A phenylalanine on a helix near the target's N-terminus presents its ring to the binder, beside a stretch of loops rich in glycine and alanine. The target is a deazaflavin-dependent oxidoreductase of the nitroreductase family, from Actinomycetota.

Target sequence: MEGNEITATAAARFNAPVIAKFRANGGLVGGTFAGIPLLLLHSTGARTGRDHLTPLAYLEHEGRYLVFASKAGADIHPDWYFNLKANPAARIEITTDVVDVRAHELIGVERDIRFAQMTGLFPYFAAHQAKTERVFPVLALATG

The starting design is a three-helix minibinder of 64 residues: MSKEEYSKAFKKMMEKFKELSKELDEELKKNKGEDPDDIFDRLLKKLFKENPEILWFFIFFFYS

Co-folded model of the target and the binder:
Amino acid sequence: MEGNEITATAAARFNAPVIAKFRANGGLVGGTFAGIPLLLLHSTGARTGRDHLTPLAYLEHEGRYLVFASKAGADIHPDWYFNLKANPAARIEITTDVVDVRAHELIGVERDIRFAQMTGLFPYFAAHQAKTERVFPVLALATG
Amino acid sequence: MSKEEYSKAFKKMMEKFKELSKELDEELKKNKGEDPDDIFDRLLKKLFKENPEILWFFIFFFYS
Repeated sequence: MEGNEITATAAARFNAPVIAKFRANGGLVGGTFAGIPLLLLHSTGARTGRDHLTPLAYLEHEGRYLVFASKAGADIHPDWYFNLKANPAARIEITTDVVDVRAHELIGVERDIRFAQMTGLFPYFAAHQAKTERVFPVLALATG
Repeated sequence: MSKEEYSKAFKKMMEKFKELSKELDEELKKNKGEDPDDIFDRLLKKLFKENPEILWFFIFFFYS
């Protein structure tokens, strides 16, 4: 609990500038994060029912936005994963659009192919997976 | 990562950010006419360029 509270405080200190830059620049954070595709996830807290706003790295594949629940190899899934499992109807900001989406967890071969795509595009992602027994969930966010 | 490996990675990131904060204070004293946000951006870019493992830990810790 104490480690999670410290982590949440640190996240809040860094998220606000990223969100502000995202919104000011048409979905492009720029600077030190140039070239990293981000979306803003609006989710409903699984336990609290409160709105949460979380920047997430993503891959676009065939009209779906894929998000990866890695938390850099932590031994538990990130809060946004549990929020989307409990409440799959969500909203994203991407570029200048605000889009209603539904989350669907990928499983089996499809999950493995998209995970491999992620490891091929982003340094250290495979190394983070290799240091934990937790298998990183992959969720697809799609309209419909 | 095991809890120990995760704590070490997080601790390393936080140590680097503490070093950045100290360097920022020093640069503000030396460069009183420069916008503090520009100084910070320059130092952060340098930190991540010199420590790509810290950059990607940061990205995936907060945004994945």

All structures here are computed, and every verdict on binding comes from a prediction rather than a measurement. Each mutant is made from, and compared with, the best design so far, called the reference.

## Y63S

Y63S is strongly disfavored by the calculation. Binder Tyr63, at the end of helix 3, lies against target Val18, Leu38 and Pro55 and forms a backbone hydrogen bond with Ala57. With serine, the binder cannot be placed reliably, suggesting that the ring anchors this end.

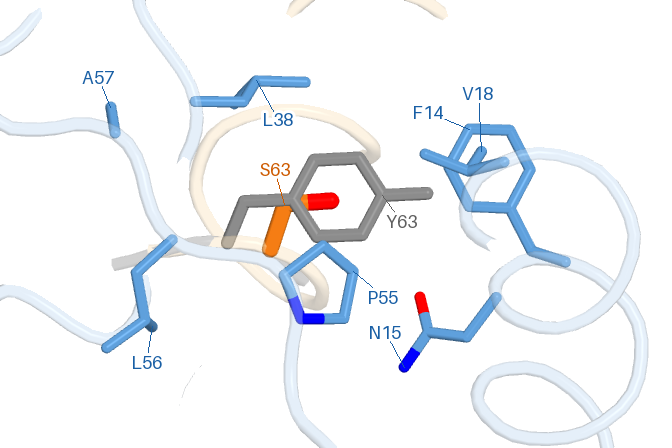
Y63S near target Val18, Leu38, Pro55 and Ala57, with the old side chain gray, the new one orange and target residues blue. These views use one predicted model apiece and draw its polar contacts as dashes; a bond that most other predictions lack is treated as absent in the text.

## F17A

The calculation strongly favors F17A, which becomes the reference. In helix 1, Phe17 presses against target Phe14, whereas alanine only grazes it and Ile6. The binder shifts, and its Tyr6 leaves target Ala74 for His128 and the Ala72 backbone. The bulky ring may have obstructed a better seating.

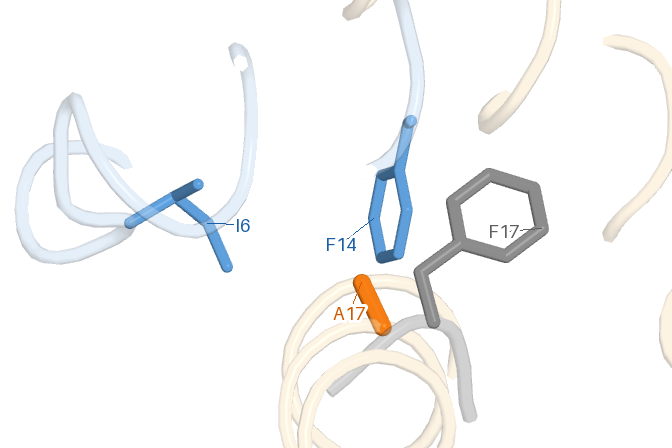
F17A beside target Ile6 and Phe14, with the old binder laid onto the new pose.

## L20I and F58I

Together, L20I and F58I are strongly disfavored. Both original side chains rest on target Phe14; afterwards binder Ile58 still does, but Ile20 hardly reaches it. Beta-branched isoleucine may fit the ring less well, though neither change can be blamed alone.

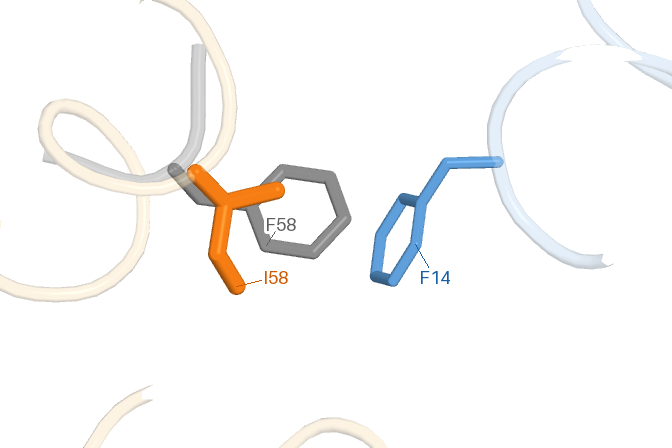
F58I beside target Phe14.

## L55Y and F61Y

The pair L55Y and F61Y is favored, and both are carried forward. Binder Leu55 only brushes target Thr32, while Tyr55 lies against it and hydrogen-bonds to its backbone. Binder Tyr61 keeps the contact with target Lys71 and adds Ile6. Either of these helix 3 changes could supply the gain.

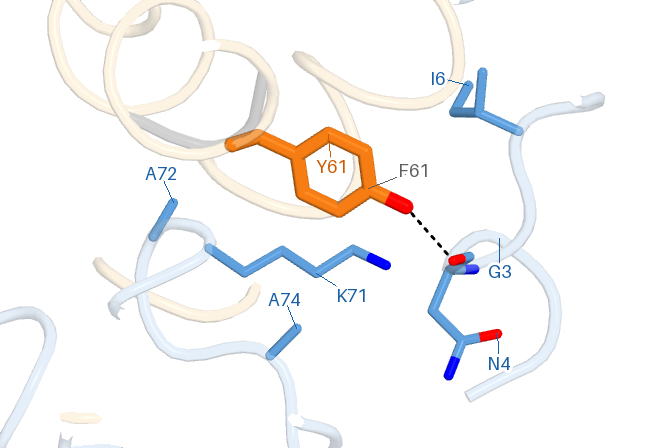
F61Y near target Ile6, Lys71 and Ala72.

## F57I

F57I is about neutral, so the reference stands. Binder Phe57 leans on target His128, which isoleucine scarcely reaches. A new hydrogen bond from binder Tyr6 to that histidine may compensate.

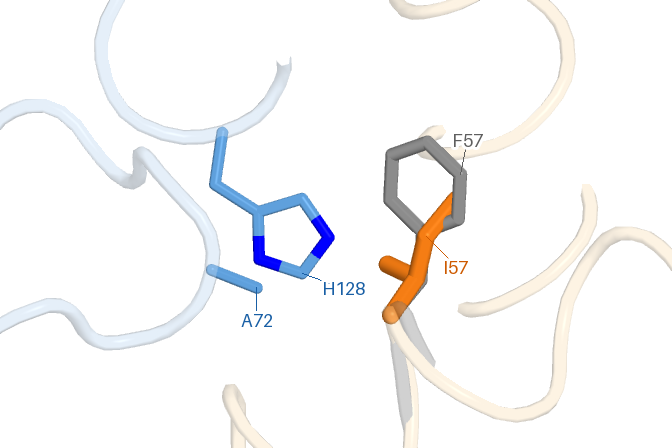
F57I with target Ala72 and His128.

## K3E and F58V

Combining K3E with F58V is strongly disfavored by the calculation. Binder Lys3 contacts target Lys131, whereas Glu3 merely skims target Asp75. Binder Val58 loses the hold that phenylalanine has on target Phe14, and the pose shifts. This mutant alone cannot separate the two losses.

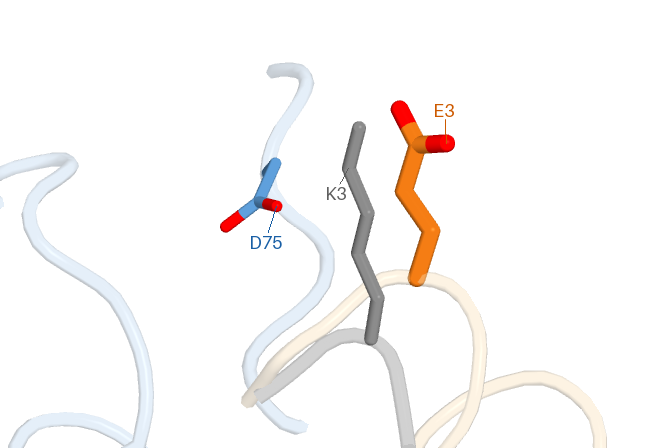
K3E near target Asp75, with the old binder laid onto the new pose.

## K3E

On its own, K3E is neither favored nor disfavored, and is not kept. The packing and hydrogen bond with target Lys131 disappear at no evident cost. This points to F58V as the damaging change in the previous mutant, probably because valine is too short to cover target Phe14.

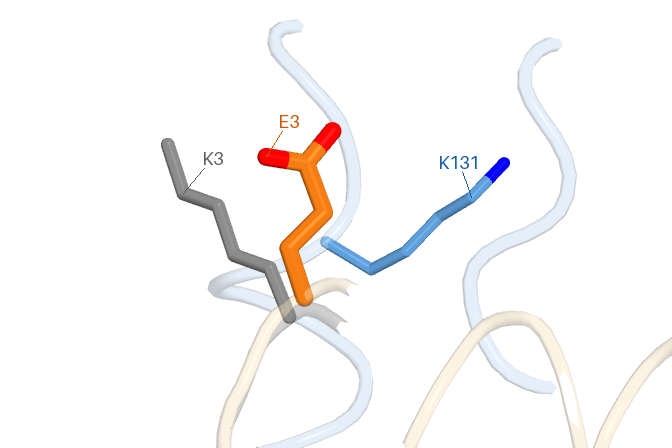
K3E beside target Lys131.

## L44I

The calculation is indifferent to L44I, and leucine stays. Either isomer reaches from helix 2 to target Phe33. A new salt bridge between binder Asp41 and target Lys21 brings no net benefit.

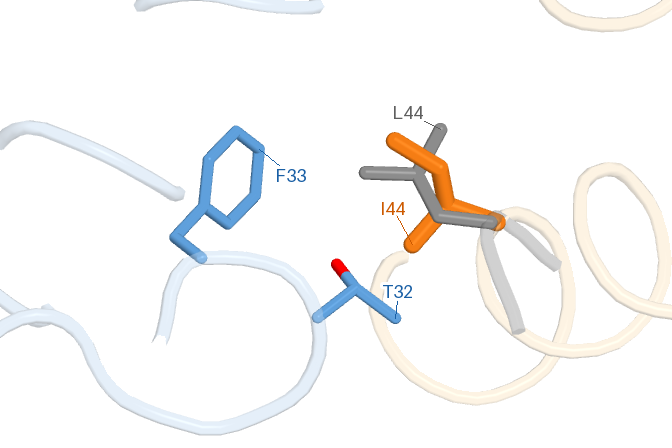
L44I with target Thr32 and Phe33.

## D37F

D37F is favored and joins the reference. In helix 2, Asp37 meets target Pro17 and Lys21; phenylalanine keeps these and extends to Val18, Val29, Gly30 and Phe33. Binder Phe40 also gains target Val18 and Phe33. Covering this largely nonpolar patch seems to outweigh a lost salt bridge between binder Asp38 and target Lys21.

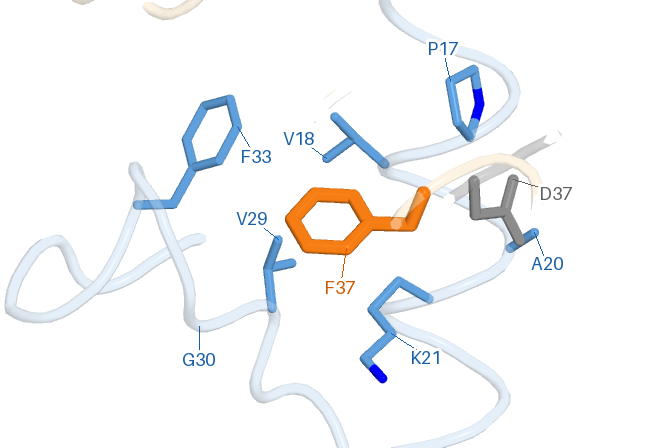
D37F among target Pro17, Val18, Lys21, Val29, Gly30 and Phe33.

## F37K

At the same position, F37K is disfavored. Lysine touches only target Ala20 and Lys21, and binder Phe40 loses target Phe33. With both an acid and a base ranking below phenylalanine, the patch appears to prefer hydrophobic bulk to either charge.

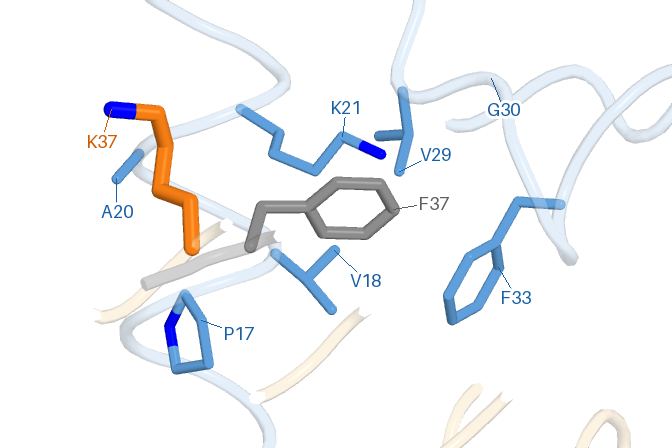
F37K near target Val18, Ala20, Lys21 and Phe33.

## D25E

D25E comes out level with the reference and is set aside. Both acids lie against target Arg13 and form a salt bridge with it, so the extra methylene alters little.

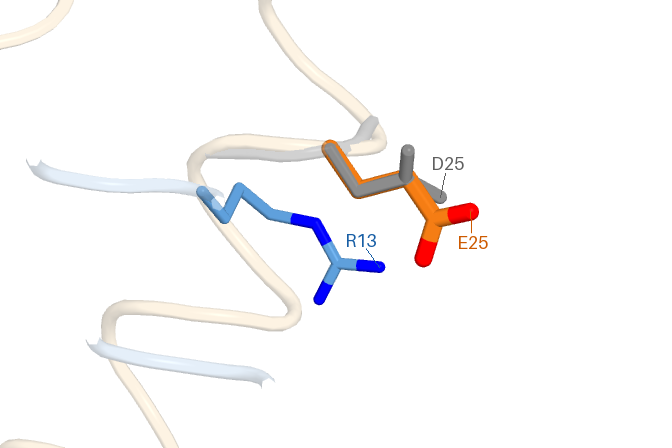
D25E beside target Arg13.

## S21D

The calculation shows no real preference for S21D, so serine remains. A hydrogen bond to target Arg13 becomes a salt bridge, and contacts with Ala10 and Phe14 persist. Binder Ala17 and Phe37 lose some packing, which may cancel any gain from the charge.

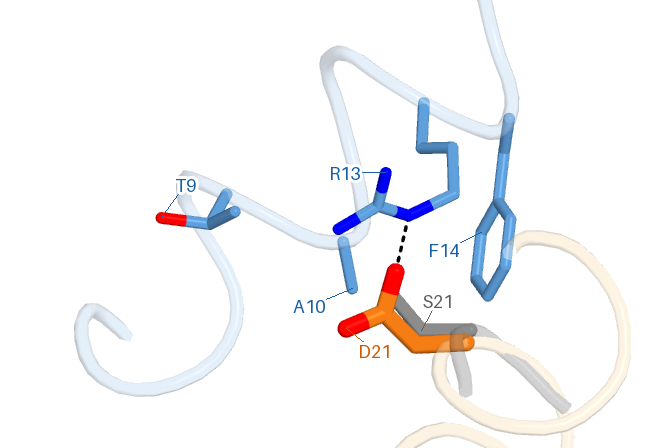
S21D with target Ala10, Arg13 and Phe14.

## M1E and Y6H

The mutant carrying M1E and Y6H is disfavored. Binder Glu1 gives up methionine's contact with target Tyr124. Binder Tyr6 hydrogen-bonds to the backbone of target Ala72 and Gly73 and touches His128 and Lys131, while the shorter histidine engages only Lys131. Either loss could matter.

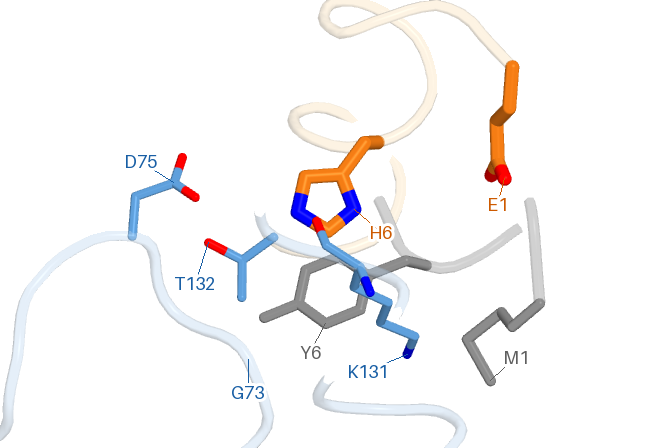
Y6H and M1E near target Gly73, Asp75 and Lys131, with the old binder laid onto the new pose.

## Y61D

The calculation strongly disfavors Y61D. Binder Tyr61 rests on target Thr7 and Lys71; aspartate instead hydrogen-bonds to Ser70 and the Ala72 backbone. Meanwhile, binder Tyr63 loses its backbone bond to target Ala57. The new polar bonds probably cannot repay the cost of removing a ring and partly burying a charge.

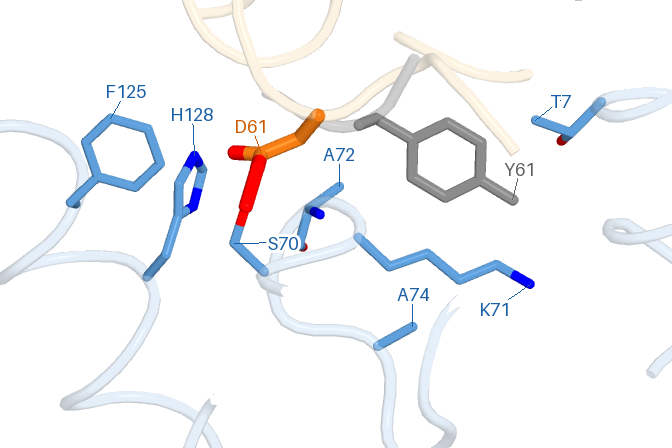
Y61D among target Thr7, Ser70, Lys71 and Ala72.

## D41Q

D41Q makes little difference and is not adopted. Glutamine preserves aspartate's hydrogen bonds to the side chain and backbone of target Thr32, suggesting that this position does not need a charge.

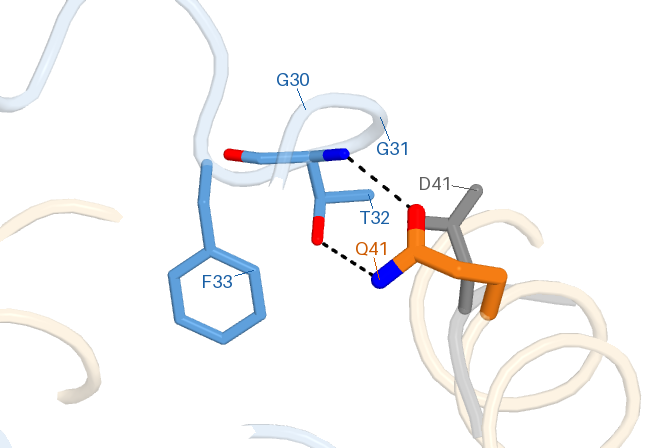
D41Q beside target Gly31 and Thr32.

## D25A

With D25A the prediction is essentially unchanged, and aspartate is retained. Alanine still touches target Arg13 but cannot form the salt bridge. That ion pair apparently adds little, as is common where water competes for the charges.

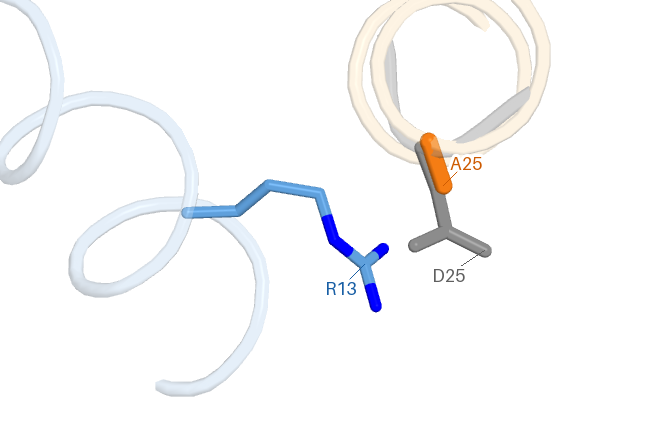
D25A beside target Arg13.

## L24Y

L24Y roughly ties with the reference, which stays in place. Binder Leu24 contacts target Arg13 and Phe14; tyrosine keeps Arg13 and trades Phe14 for Pro17, seemingly an even exchange.

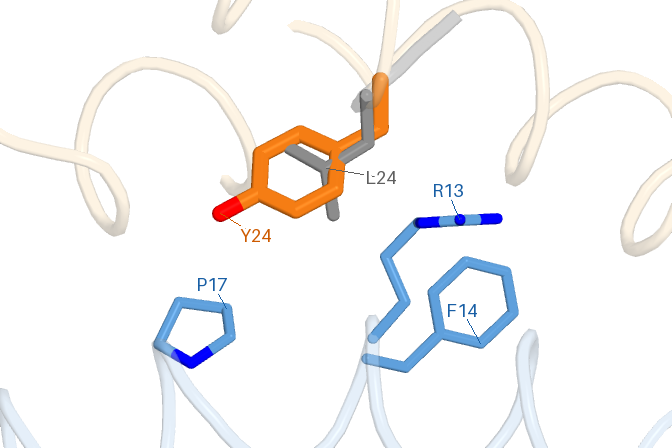
L24Y with target Arg13, Phe14 and Pro17.

## A17L and P36S

A17L and P36S together are neutral in the calculation, and neither is kept. Leucine touches target Phe14 as alanine does in the reference, and binder residue 36 stays at the fringe near target Pro17. Binder position 17 thus seems to accept more than a methyl group, so phenylalanine's drawback may be its larger, rigid ring.

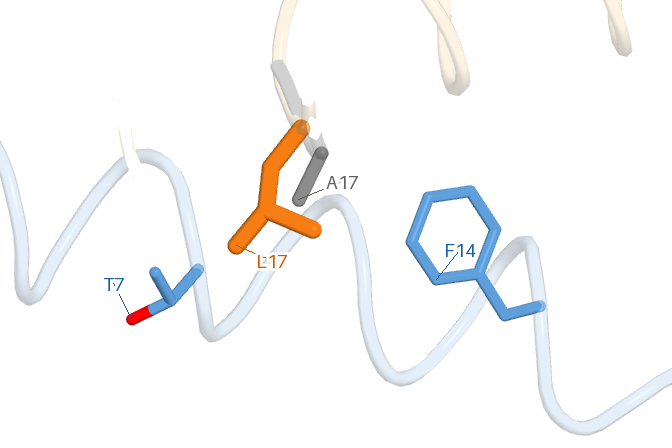
A17L near target Thr7 and Phe14.

## What the target wants

The best design carries F17A, L55Y, F61Y and D37F. It is strongly favored over the start, and its interface is predicted with confidence.

Final sequence: MSKEEYSKAFKKMMEKAKELSKELDEELKKNKGEDPFDIFDRLLKKLFKENPEIYWFFIFYFYS

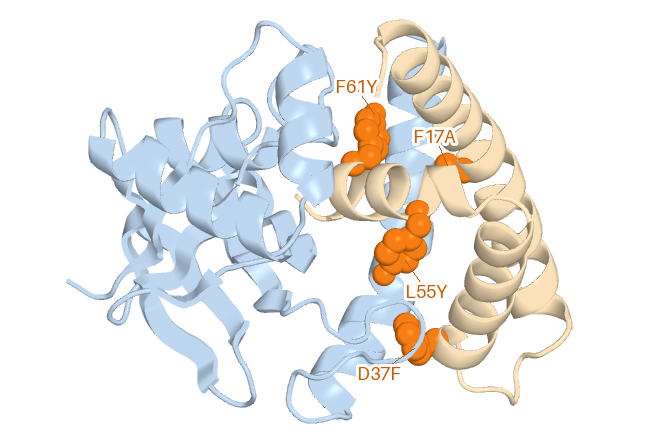
The final complex, with the target pale blue, the binder pale orange and side chains that differ from the start as orange spheres.

The predictions favor an aromatic helix 3 as the core of the interface: Phe58 on target Phe14, Tyr61 along target Lys71, and Tyr63 by target Pro55 with its backbone paired to Ala57. Small or charged replacements at these positions appear in strongly disfavored mutants. Binder Trp56 and Phe60 cover the region around target Phe122, but are untested.

Around this core, the calculation prefers a large hydrophobic residue at binder position 37, by target Val18 and Phe33, to a charged one. At position 17 it favors alanine, tolerates leucine and penalizes phenylalanine. Binder Tyr6 and Tyr55 hydrogen-bond to target loop backbones and look worth keeping, although each is tested only alongside another change. Adding or removing salt bridges with target Arg13 does little for predicted binding, which seems to depend more on well-fitted nonpolar contact.